Mutating an antibody Fv against a MarR family regulator

The target was a MarR family transcriptional regulator from Limosilactobacillus: MALKKDKFEQMNRLLRNYMINMKHFYTELAPELDVTPQQAHTLFYIEKHAGLIQRELGDHFHLRNASVTSMVKNLERDGYIIRKADQESARIKRIFLTKKGEEKTNEVKEIFDQAYLQIIARLDERDIDAIVKGMTNINNNLKK

Starting Fv, with the heavy chain (HC) and light chain (LC) each numbered sequentially: VH: QVQLVQSGAEVKKPGSSVKVSCKASGYTFNKRYLNWVRQAPGQGLEWMGRVFPALNSADYAEKFKKRVTITADKSTSTAYMELSSLRSEDTAVYYCARNSDSGAAFDYWGQGTLVTVSS VL: EIVLTQSPDFQSVTPKEKVTITCSANSAVKYVYWYQQKPDQSPKLWVHGTDELESGVPSRFSGSGSGTDFTLTINSLEAEDAATYYCHHDKDVPYTFGGGTKVEIK

A model of the two together, with the target as the first chain:
Amino acid sequence: MALKKDKFEQMNRLLRNYMINMKHFYTELAPELDVTPQQAHTLFYIEKHAGLIQRELGDHFHLRNASVTSMVKNLERDGYIIRKADQESARIKRIFLTKKGEEKTNEVKEIFDQAYLQIIARLDERDIDAIVKGMTNINNNLKK
Amino acid sequence: QVQLVQSGAEVKKPGSSVKVSCKASGYTFNKRYLNWVRQAPGQGLEWMGRVFPALNSADYAEKFKKRVTITADKSTSTAYMELSSLRSEDTAVYYCARNSDSGAAFDYWGQGTLVTVSS
Amino acid sequence: EIVLTQSPDFQSVTPKEKVTITCSANSAVKYVYWYQQKPDQSPKLWVHGTDELESGVPSRFSGSGSGTDFTLTINSLEAEDAATYYCHHDKDVPYTFGGGTKVEIK
Repeated sequence: MALKKDKFEQMNRLLRNYMINMKHFYTELAPELDVTPQQAHTLFYIEKHAGLIQRELGDHFHLRNASVTSMVKNLERDGYIIRKADQESARIKRIFLTKKGEEKTNEVKEIFDQAYLQIIARLDERDIDAIVKGMTNINNNLKK
Repeated sequence: QVQLVQSGAEVKKPGSSVKVSCKASGYTFNKRYLNWVRQAPGQGLEWMGRVFPALNSADYAEKFKKRVTITADKSTSTAYMELSSLRSEDTAVYYCARNSDSGAAFDYWGQGTLVTVSS
Repeated sequence: EIVLTQSPDFQSVTPKEKVTITCSANSAVKYVYWYQQKPDQSPKLWVHGTDELESGVPSRFSGSGSGTDFTLTINSLEAEDAATYYCHHDKDVPYTFGGGTKVEIK
């Protein structure tokens, strides 16, 4: 029990350090992209969930309504998304990628993948599998 | 205005290497993939690979992966393509080409560099 | 790897006649991109995203298609349109080109 607790505390320190290091990594990459990291992940999410409403973005990213509204307006102004009235309710606006948005989303995904390859090239696949399994188990316990 | 200016024509012997440069101006070099595409005489366009200058990381077509190295020098806004173990069938015009704003097409191309491989 | 097959390889066409060039992918792509290349020149981006003409491209050009089948059309061929046309995709590495279609004035 004491050894398991010590390892869990070490894991928590490493996770915090990982999050800090990844934030720094994205911050240094962001000036080299035409979109912010938040905008990039929003485009990835819209691609997977075409026709979502703005509230769903706020819920998913844990963002305040004003922040979501500003981000959506910026993405629309830059031509990456459009909002269409719902077929059953004109008051509901559903969010889709434009052609420009789909192209940019694919490019940014490839840039992020290249960046991740630089990190994962020195990692053992078995270690990655163990991390995925452990984090899945932890998250399942937290849901309870 | 965007410009991609390539190094001059080269004549090479079989088995040697060639390094072609592509100097970019008129845009932020770090923010766009830069691609290398070749064209043998009378033939079509063949994508060789690309580099993302901010990361200096490259992708290659499998055909070239063992013989080509694509790099970027951010300080000079210059990309390089080095092709080793040259053969006569490597005789071609080599182009650099920039990704468009959306990242999907090649909107600006260099003037091309003729590389001739002959004994 | 995406393979783009262009047809025909070569067309000799009477001035003012319609030119149709096809580009077929071995698996679905979202968009294709068309390039025009004249002898001893670099390729020029001609049509972006299947159907959007680049600046300066005459309105007699049009692009269409989806999935695996795409078309570039010249409604009334002019002398300056004699060139080789290449299709290109943006799906995955390697970003391959079609084999090209050479268009000549008859």

All structures and binding outcomes here were computed, not measured.

1. HC N99L + HC S102V + LC D90Y was made on the starting design, the first template. HC N99 had hydrogen-bonded to target E107, and the LC D90 backbone to target N106. HC S102 had rested against target K100 and E103, bonding to E103 and, backbone to backbone, to K104. The variant came out far behind in the prediction and could not be placed reliably. Greasy replacements for the HC amide and hydroxyl probably suited this charged surface poorly.

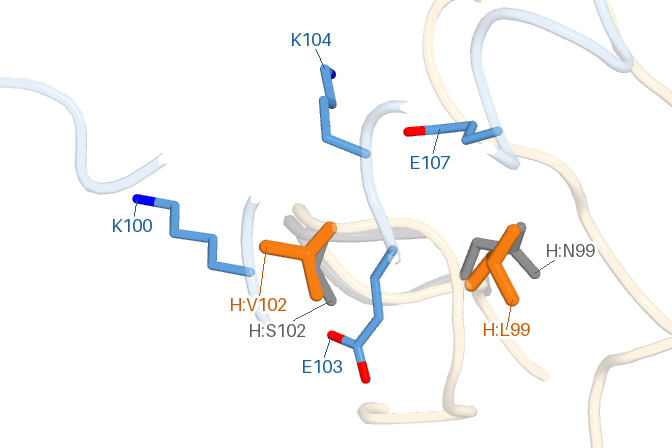
HC S102V and HC N99L near target K100, E103, K104 and E107, with old side chains gray, new ones orange and target residues blue. The close-ups each come from a single predicted structure, whose polar contacts are dashed; the description keeps to bonds found in a majority of the models.

2. HC F52I + HC S102R + LC D51S changed a ring lying against target I111, the serine bonded to target E103, and a salt-bridge partner of target K99. Binding was predicted to weaken sharply, and no dependable pose emerged. Arginine might complement nearby glutamates, but may have been too long for the serine's site or repelled by target K100 and K104.

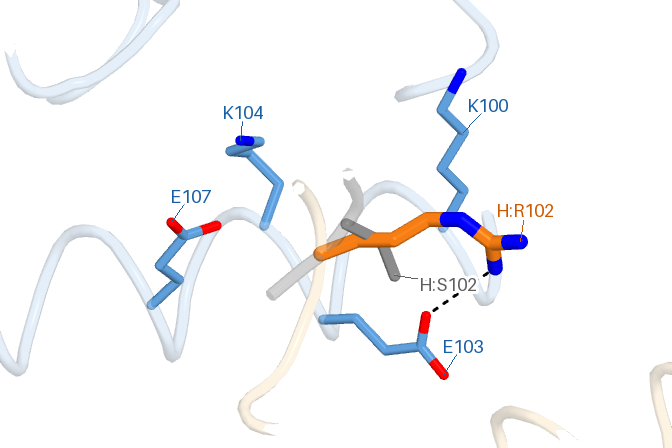
HC S102R with target K100, E103, K104 and E107.

3. In HC Y33L + HC R50L + HC L55N, the tyrosine had contacted target E107 and I111, and the arginine had formed a salt bridge with target E110. The leucine had touched target L29 and A115, its backbone bonding to Q118. This variant was expected to be a much weaker binder. Its placement was uncertain, but giving up a ring, a charge pair and a hydrophobic contact together was a plausible cause.

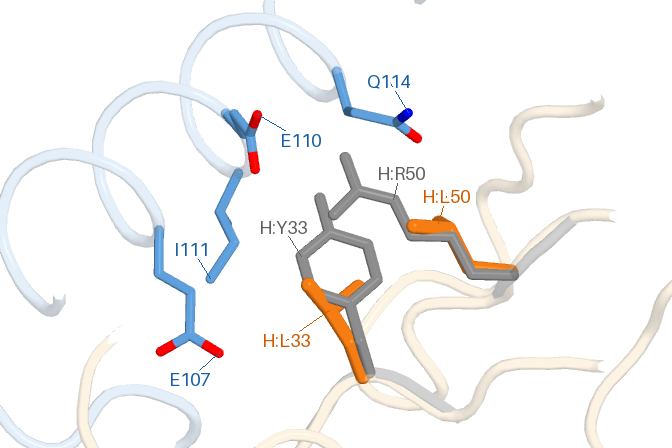
HC Y33L and HC R50L, overlaid on the template's pose, with target E107, E110, I111 and Q114.

4. LC Y31N + LC Y33L + LC G49S came next. LC Y31 had lain against target K99 and E102 and hydrogen-bonded to the latter, LC Y33 had bonded to target E103, and the LC G49 backbone to target K99. The modelled interaction got far weaker, with no trustworthy arrangement of the complex. The shorter replacements probably could not reach the glutamates as the tyrosine hydroxyls had.

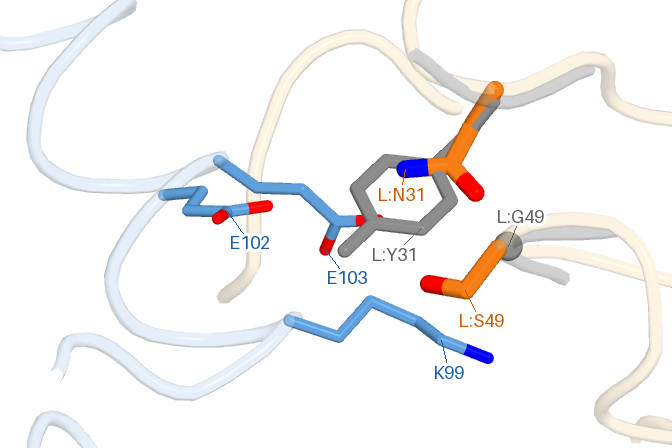
LC Y31N and LC G49S, superimposed on the template's pose, with target K99, E102 and E103.

5. HC L55V + HC S102T + HC G103N altered the leucine beside target L29 and A115, the serine at target E103, and a glycine that grazed target E107. The prediction put this variant far behind, without a settled binding mode. Threonine kept a hydroxyl, but its extra methyl and the new asparagine may have crowded CDR-H3, while valine shortened a hydrophobic contact.

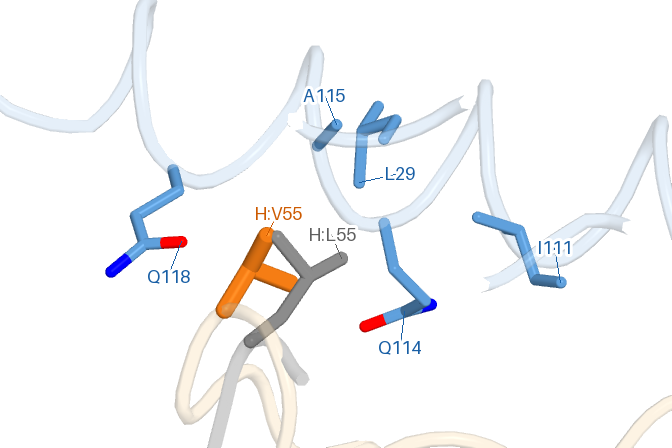
HC L55V among target L29, I111, Q114, A115 and Q118.

6. Before HC R32V + HC D59N + HC A104Q, the arginine had made no lasting target contact, the aspartate had hydrogen-bonded to target Q114, and the alanine had sat against target E103. The mutations were predicted to weaken binding greatly and left the docking unresolved. Asparagine can still hydrogen-bond, so suspicion fell more on glutamine's bulk or a disturbed CDR-H1, though neither was tested alone.

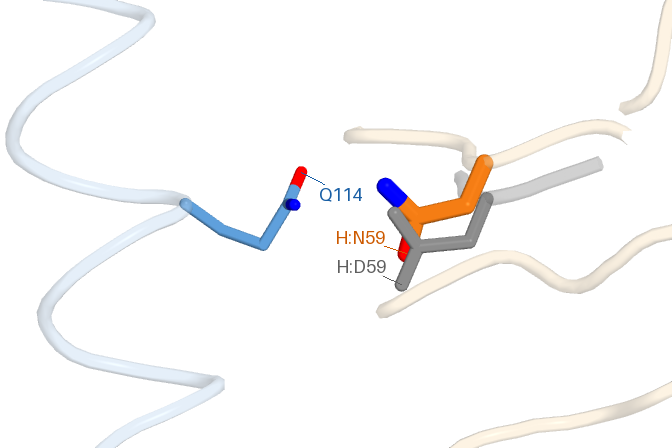
HC D59N beside target Q114.

7. HC A54N + HC S57T + LC Y95L replaced an alanine touching target E32, a serine hydrogen-bonded to target Q114, and a tyrosine hydrogen-bonded to target E110. A much weaker binder was expected, and its position could not be established. Both CDR-H2 side chains had grown, perhaps beyond the available room, and CDR-L3 had lost a ring.

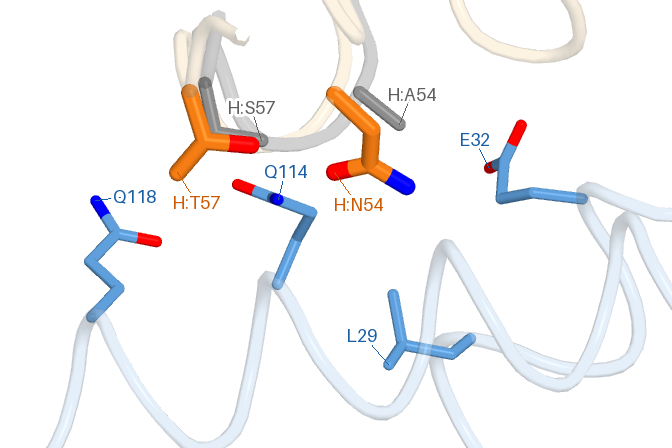
HC S57T and HC A54N near target L29, E32, Q114 and Q118.

8. HC R50H + HC F52L + HC A54R involved the residues that had met target E110, I111 and E32, respectively. Here the modelled interaction got much weaker, and no convincing complex formed. Histidine, shorter and mostly neutral, was probably a poor substitute in the salt bridge, and any attraction between the new arginine and target E32 evidently did not compensate.

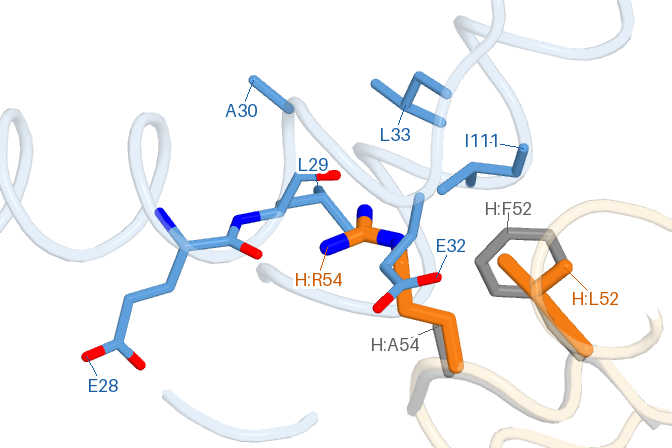
HC F52L and HC A54R, laid onto the template's pose, with target E28, L29, A30, E32, L33 and I111.

9. HC Y33F + HC A54G + LC D92S changed the tyrosine against target E107 and I111, the alanine against target E32, and an aspartate with no consistent contact. The variant came out ahead in the prediction and became the template. HC F33 kept the ring's contacts and added target Q114, while HC G54 only brushed target E32, as LC S92 did target E110. Elsewhere, HC K31 reached target L33, HC F52 reached target E32, and HC L55 reached target Q114. Trimming a hydroxyl and a methyl may have let the HC settle closer, and removing an acid near target E110 may also have helped.

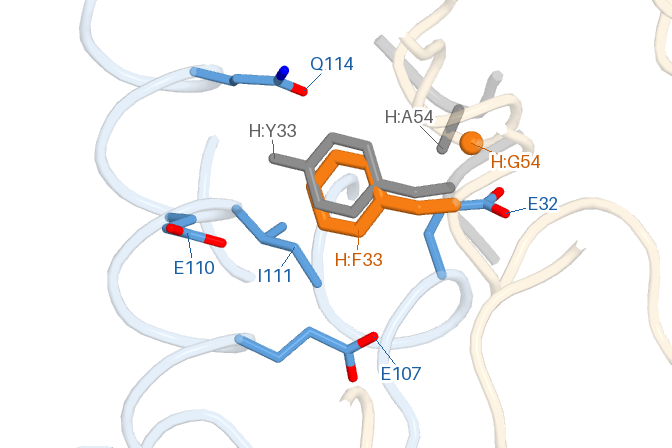
HC Y33F and HC A54G with target E32, E107, E110, I111 and Q114.

10. In HC S100T + LC V93K + LC Y95F, only the tyrosine had held a steady contact, its hydrogen bond to target E110. Predicted binding was about unchanged, so the template stayed. LC F95 lost that bond, HC T100 skimmed target E107, and LC K93 skimmed target E110. The hydrogen bond from HC N99 to target E107 also disappeared. Both bonds seemed dispensable, unless small gains masked their loss.

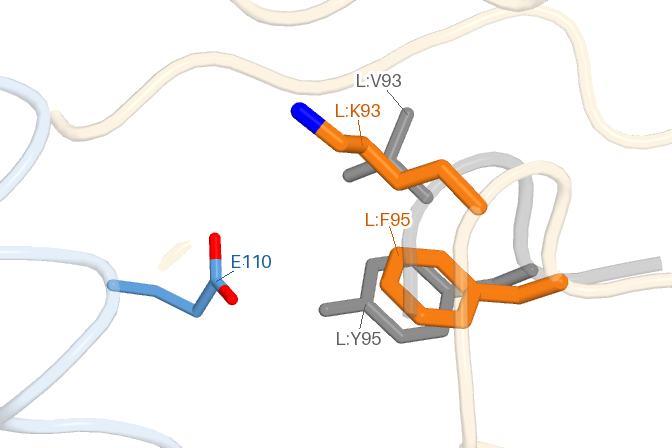
LC Y95F and LC V93K near target E110.

11. HC S100T + HC A105G + LC Y95F again removed the hydroxyl bonded to target E110, alongside two HC residues lacking stable contacts. The variant came out roughly level in the prediction and was not kept. LC F95 lightly touched target E110, neither new HC residue engaged, and HC N99 again lost its bond to target E107. This supported the idea that the LC Y95 hydroxyl contributed little.

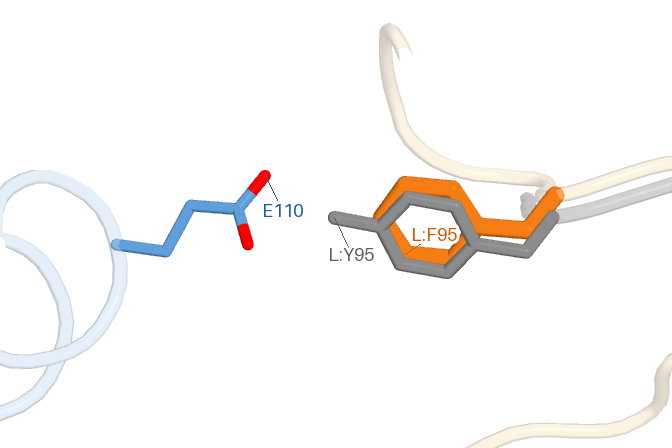
LC Y95F beside target E110.

12. HC A105G + LC D90Q + LC V93K combined two positions lacking regular target contact with the aspartate whose backbone had bonded to target N106. This variant was expected to be a stronger binder, and it took over as the template. None of the new residues touched the target steadily, although HC S57 regained a hydrogen bond to target Q114, so the contacts explained little. A more positive CDR-L3 may have suited the acidic target helix. LC D90Q was the only mutation absent from the two level variants, but it was never isolated.

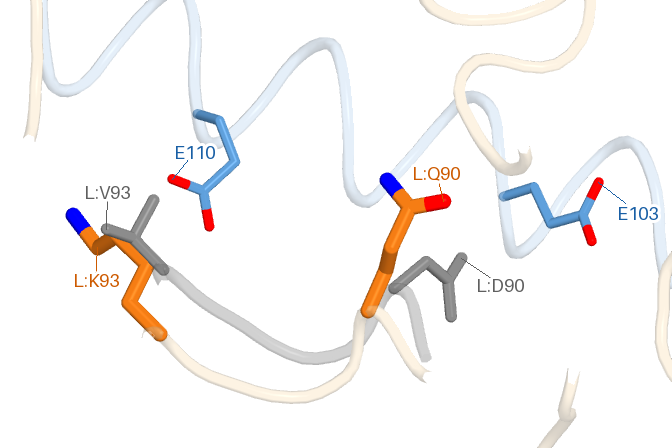
LC D90Q and LC V93K with target E103 and E110.

13. HC S57V + HC S102T + HC G103N replaced the serine bonded to target Q114, the serine bonded to target E103 and K104, and the glycine skirting target K104 and E107. Binding was predicted to weaken severely, with no credible pose. Valine had no hydroxyl to offer, and the CDR-H3 pair shared with variant 5 again suggested a loop with little spare room.

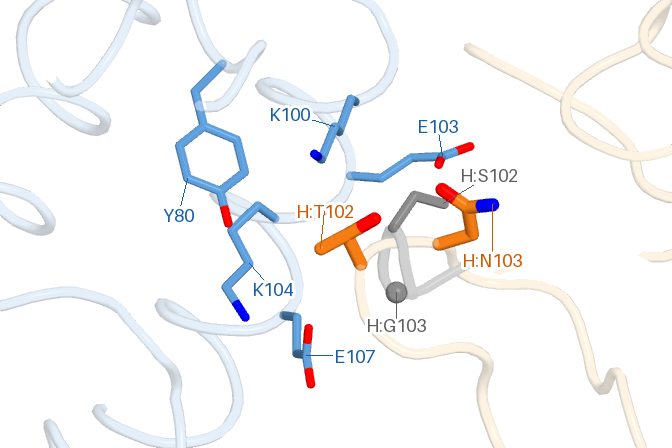
HC S102T and HC G103N with target Y80, K100, E103, K104 and E107.

14. HC G54K + HC S57T + LC D51E changed the glycine just reaching target E32, the serine bonded to target Q114, and the aspartate paired with target K99. The variant came out far behind in the prediction. Yet HC K54 formed a salt bridge with target E32, HC T57 kept the bond and also touched target Q118, and LC E51 kept the charge pair. HC K31 gained a salt bridge to target D34, while HC N30 and HC N99 lost their bonds to target E32 and E107. The contacts did not explain so large a drop, though the longer side chains may have shifted the fit.

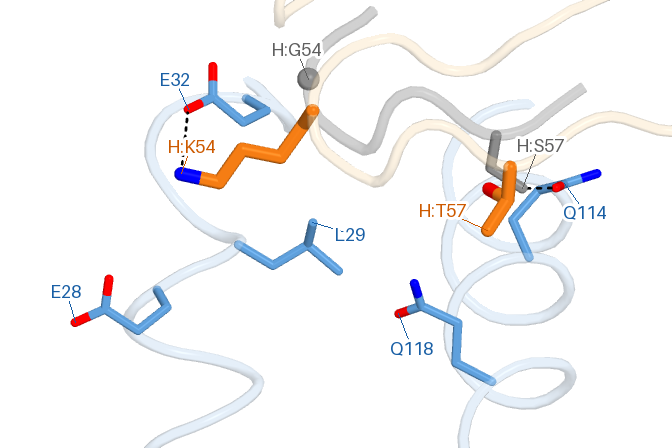
HC S57T and HC G54K near target E28, L29, E32, Q114 and Q118.

15. With HC R50H + HC G103Y + LC K30H, the old arginine and lysine had formed salt bridges to target E110 and E102, and the glycine had lightly met target K104 and E107. The modelled interaction got far weaker. HC H50 held target E110 by a hydrogen bond instead, LC H30 scarcely reached target E102, and HC Y103 pressed against target E107. LC K93 picked up a salt bridge to target E110, but HC N30, HC D59 and HC N99 lost their hydrogen bonds. Weakened charge pairing and a bulky ring in CDR-H3 were both likely contributors.

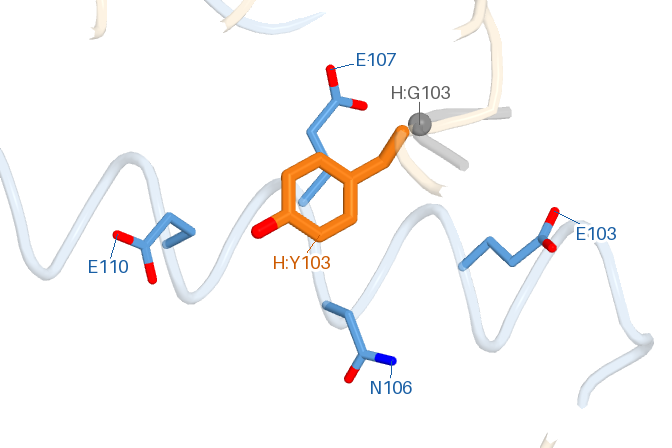
HC G103Y with target E103, N106, E107 and E110.

16. HC G103L + LC Y31W + LC E52T replaced the same glycine, the tyrosine touching target K99 and bonded to E102, and a glutamate salt-bridged to target K99. These mutations were predicted to weaken binding greatly. HC L103 lay against target E107 and E110, LC W31 contacted target E102 and E103 without the hydrogen bond, and LC T52 only hydrogen-bonded to target K99. HC F33 and HC N99 lost their contacts with target E107, and HC N30 its bond to target E32. Leucine may have displaced its neighbours while the LC's polar pairings weakened.

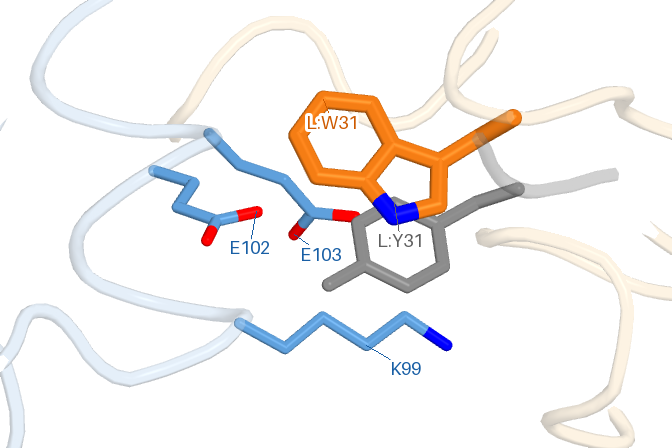
LC Y31W with target K99, E102 and E103.

The best design was variant 12, carrying HC Y33F + HC A54G + HC A105G + LC D90Q + LC D92S + LC V93K. It was predicted to be a much stronger binder than the start, with a moderately confident interface.

Final sequences: VH: QVQLVQSGAEVKKPGSSVKVSCKASGYTFNKRFLNWVRQAPGQGLEWMGRVFPGLNSADYAEKFKKRVTITADKSTSTAYMELSSLRSEDTAVYYCARNSDSGAGFDYWGQGTLVTVSS VL: EIVLTQSPDFQSVTPKEKVTITCSANSAVKYVYWYQQKPDQSPKLWVHGTDELESGVPSRFSGSGSGTDFTLTINSLEAEDAATYYCHHQKSKPYTFGGGTKVEIK

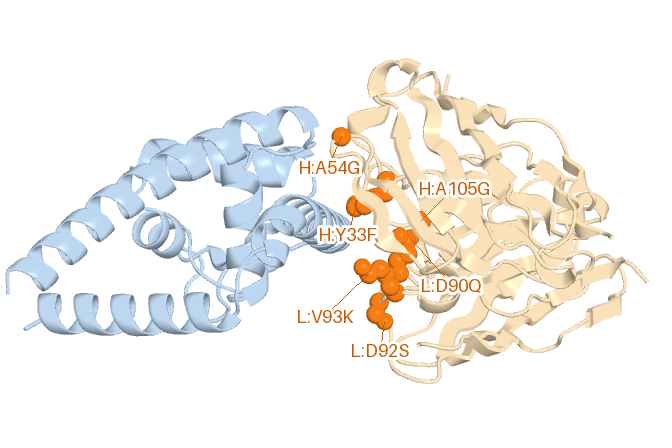
The whole final complex, with the target pale blue, the binder pale orange and side chains that differ from the start shown as orange spheres.

The predictions favored matching the target's charged helical face with complementary partners: acids at LC 51 and 52 for target K99, lysine at LC 30 for target E102, and arginine at HC 50 for target E110. Hydrogen bonds came from LC Y31 to target E102, from LC Y33, LC H48 and HC S102 to target E103, and from HC N30 to target E32. HC S57 and HC D59 bonded to target Q114, and HC N99, less consistently, to target E107. The hydrophobic patch of target L29, I111 and A115 was best served by phenylalanines at HC 33 and 52 and leucine at HC 55.

They also favored small residues at HC 54 and HC 102 to 104, and fewer acids in CDR-L3, while tolerating phenylalanine at LC 95. Since mutations always came in groups, these preferences remained inferences. The changes to avoid were enlarging those small residues, swapping interface rings for aliphatic side chains, and neutralizing salt-bridge partners, even where the replacement made new contacts.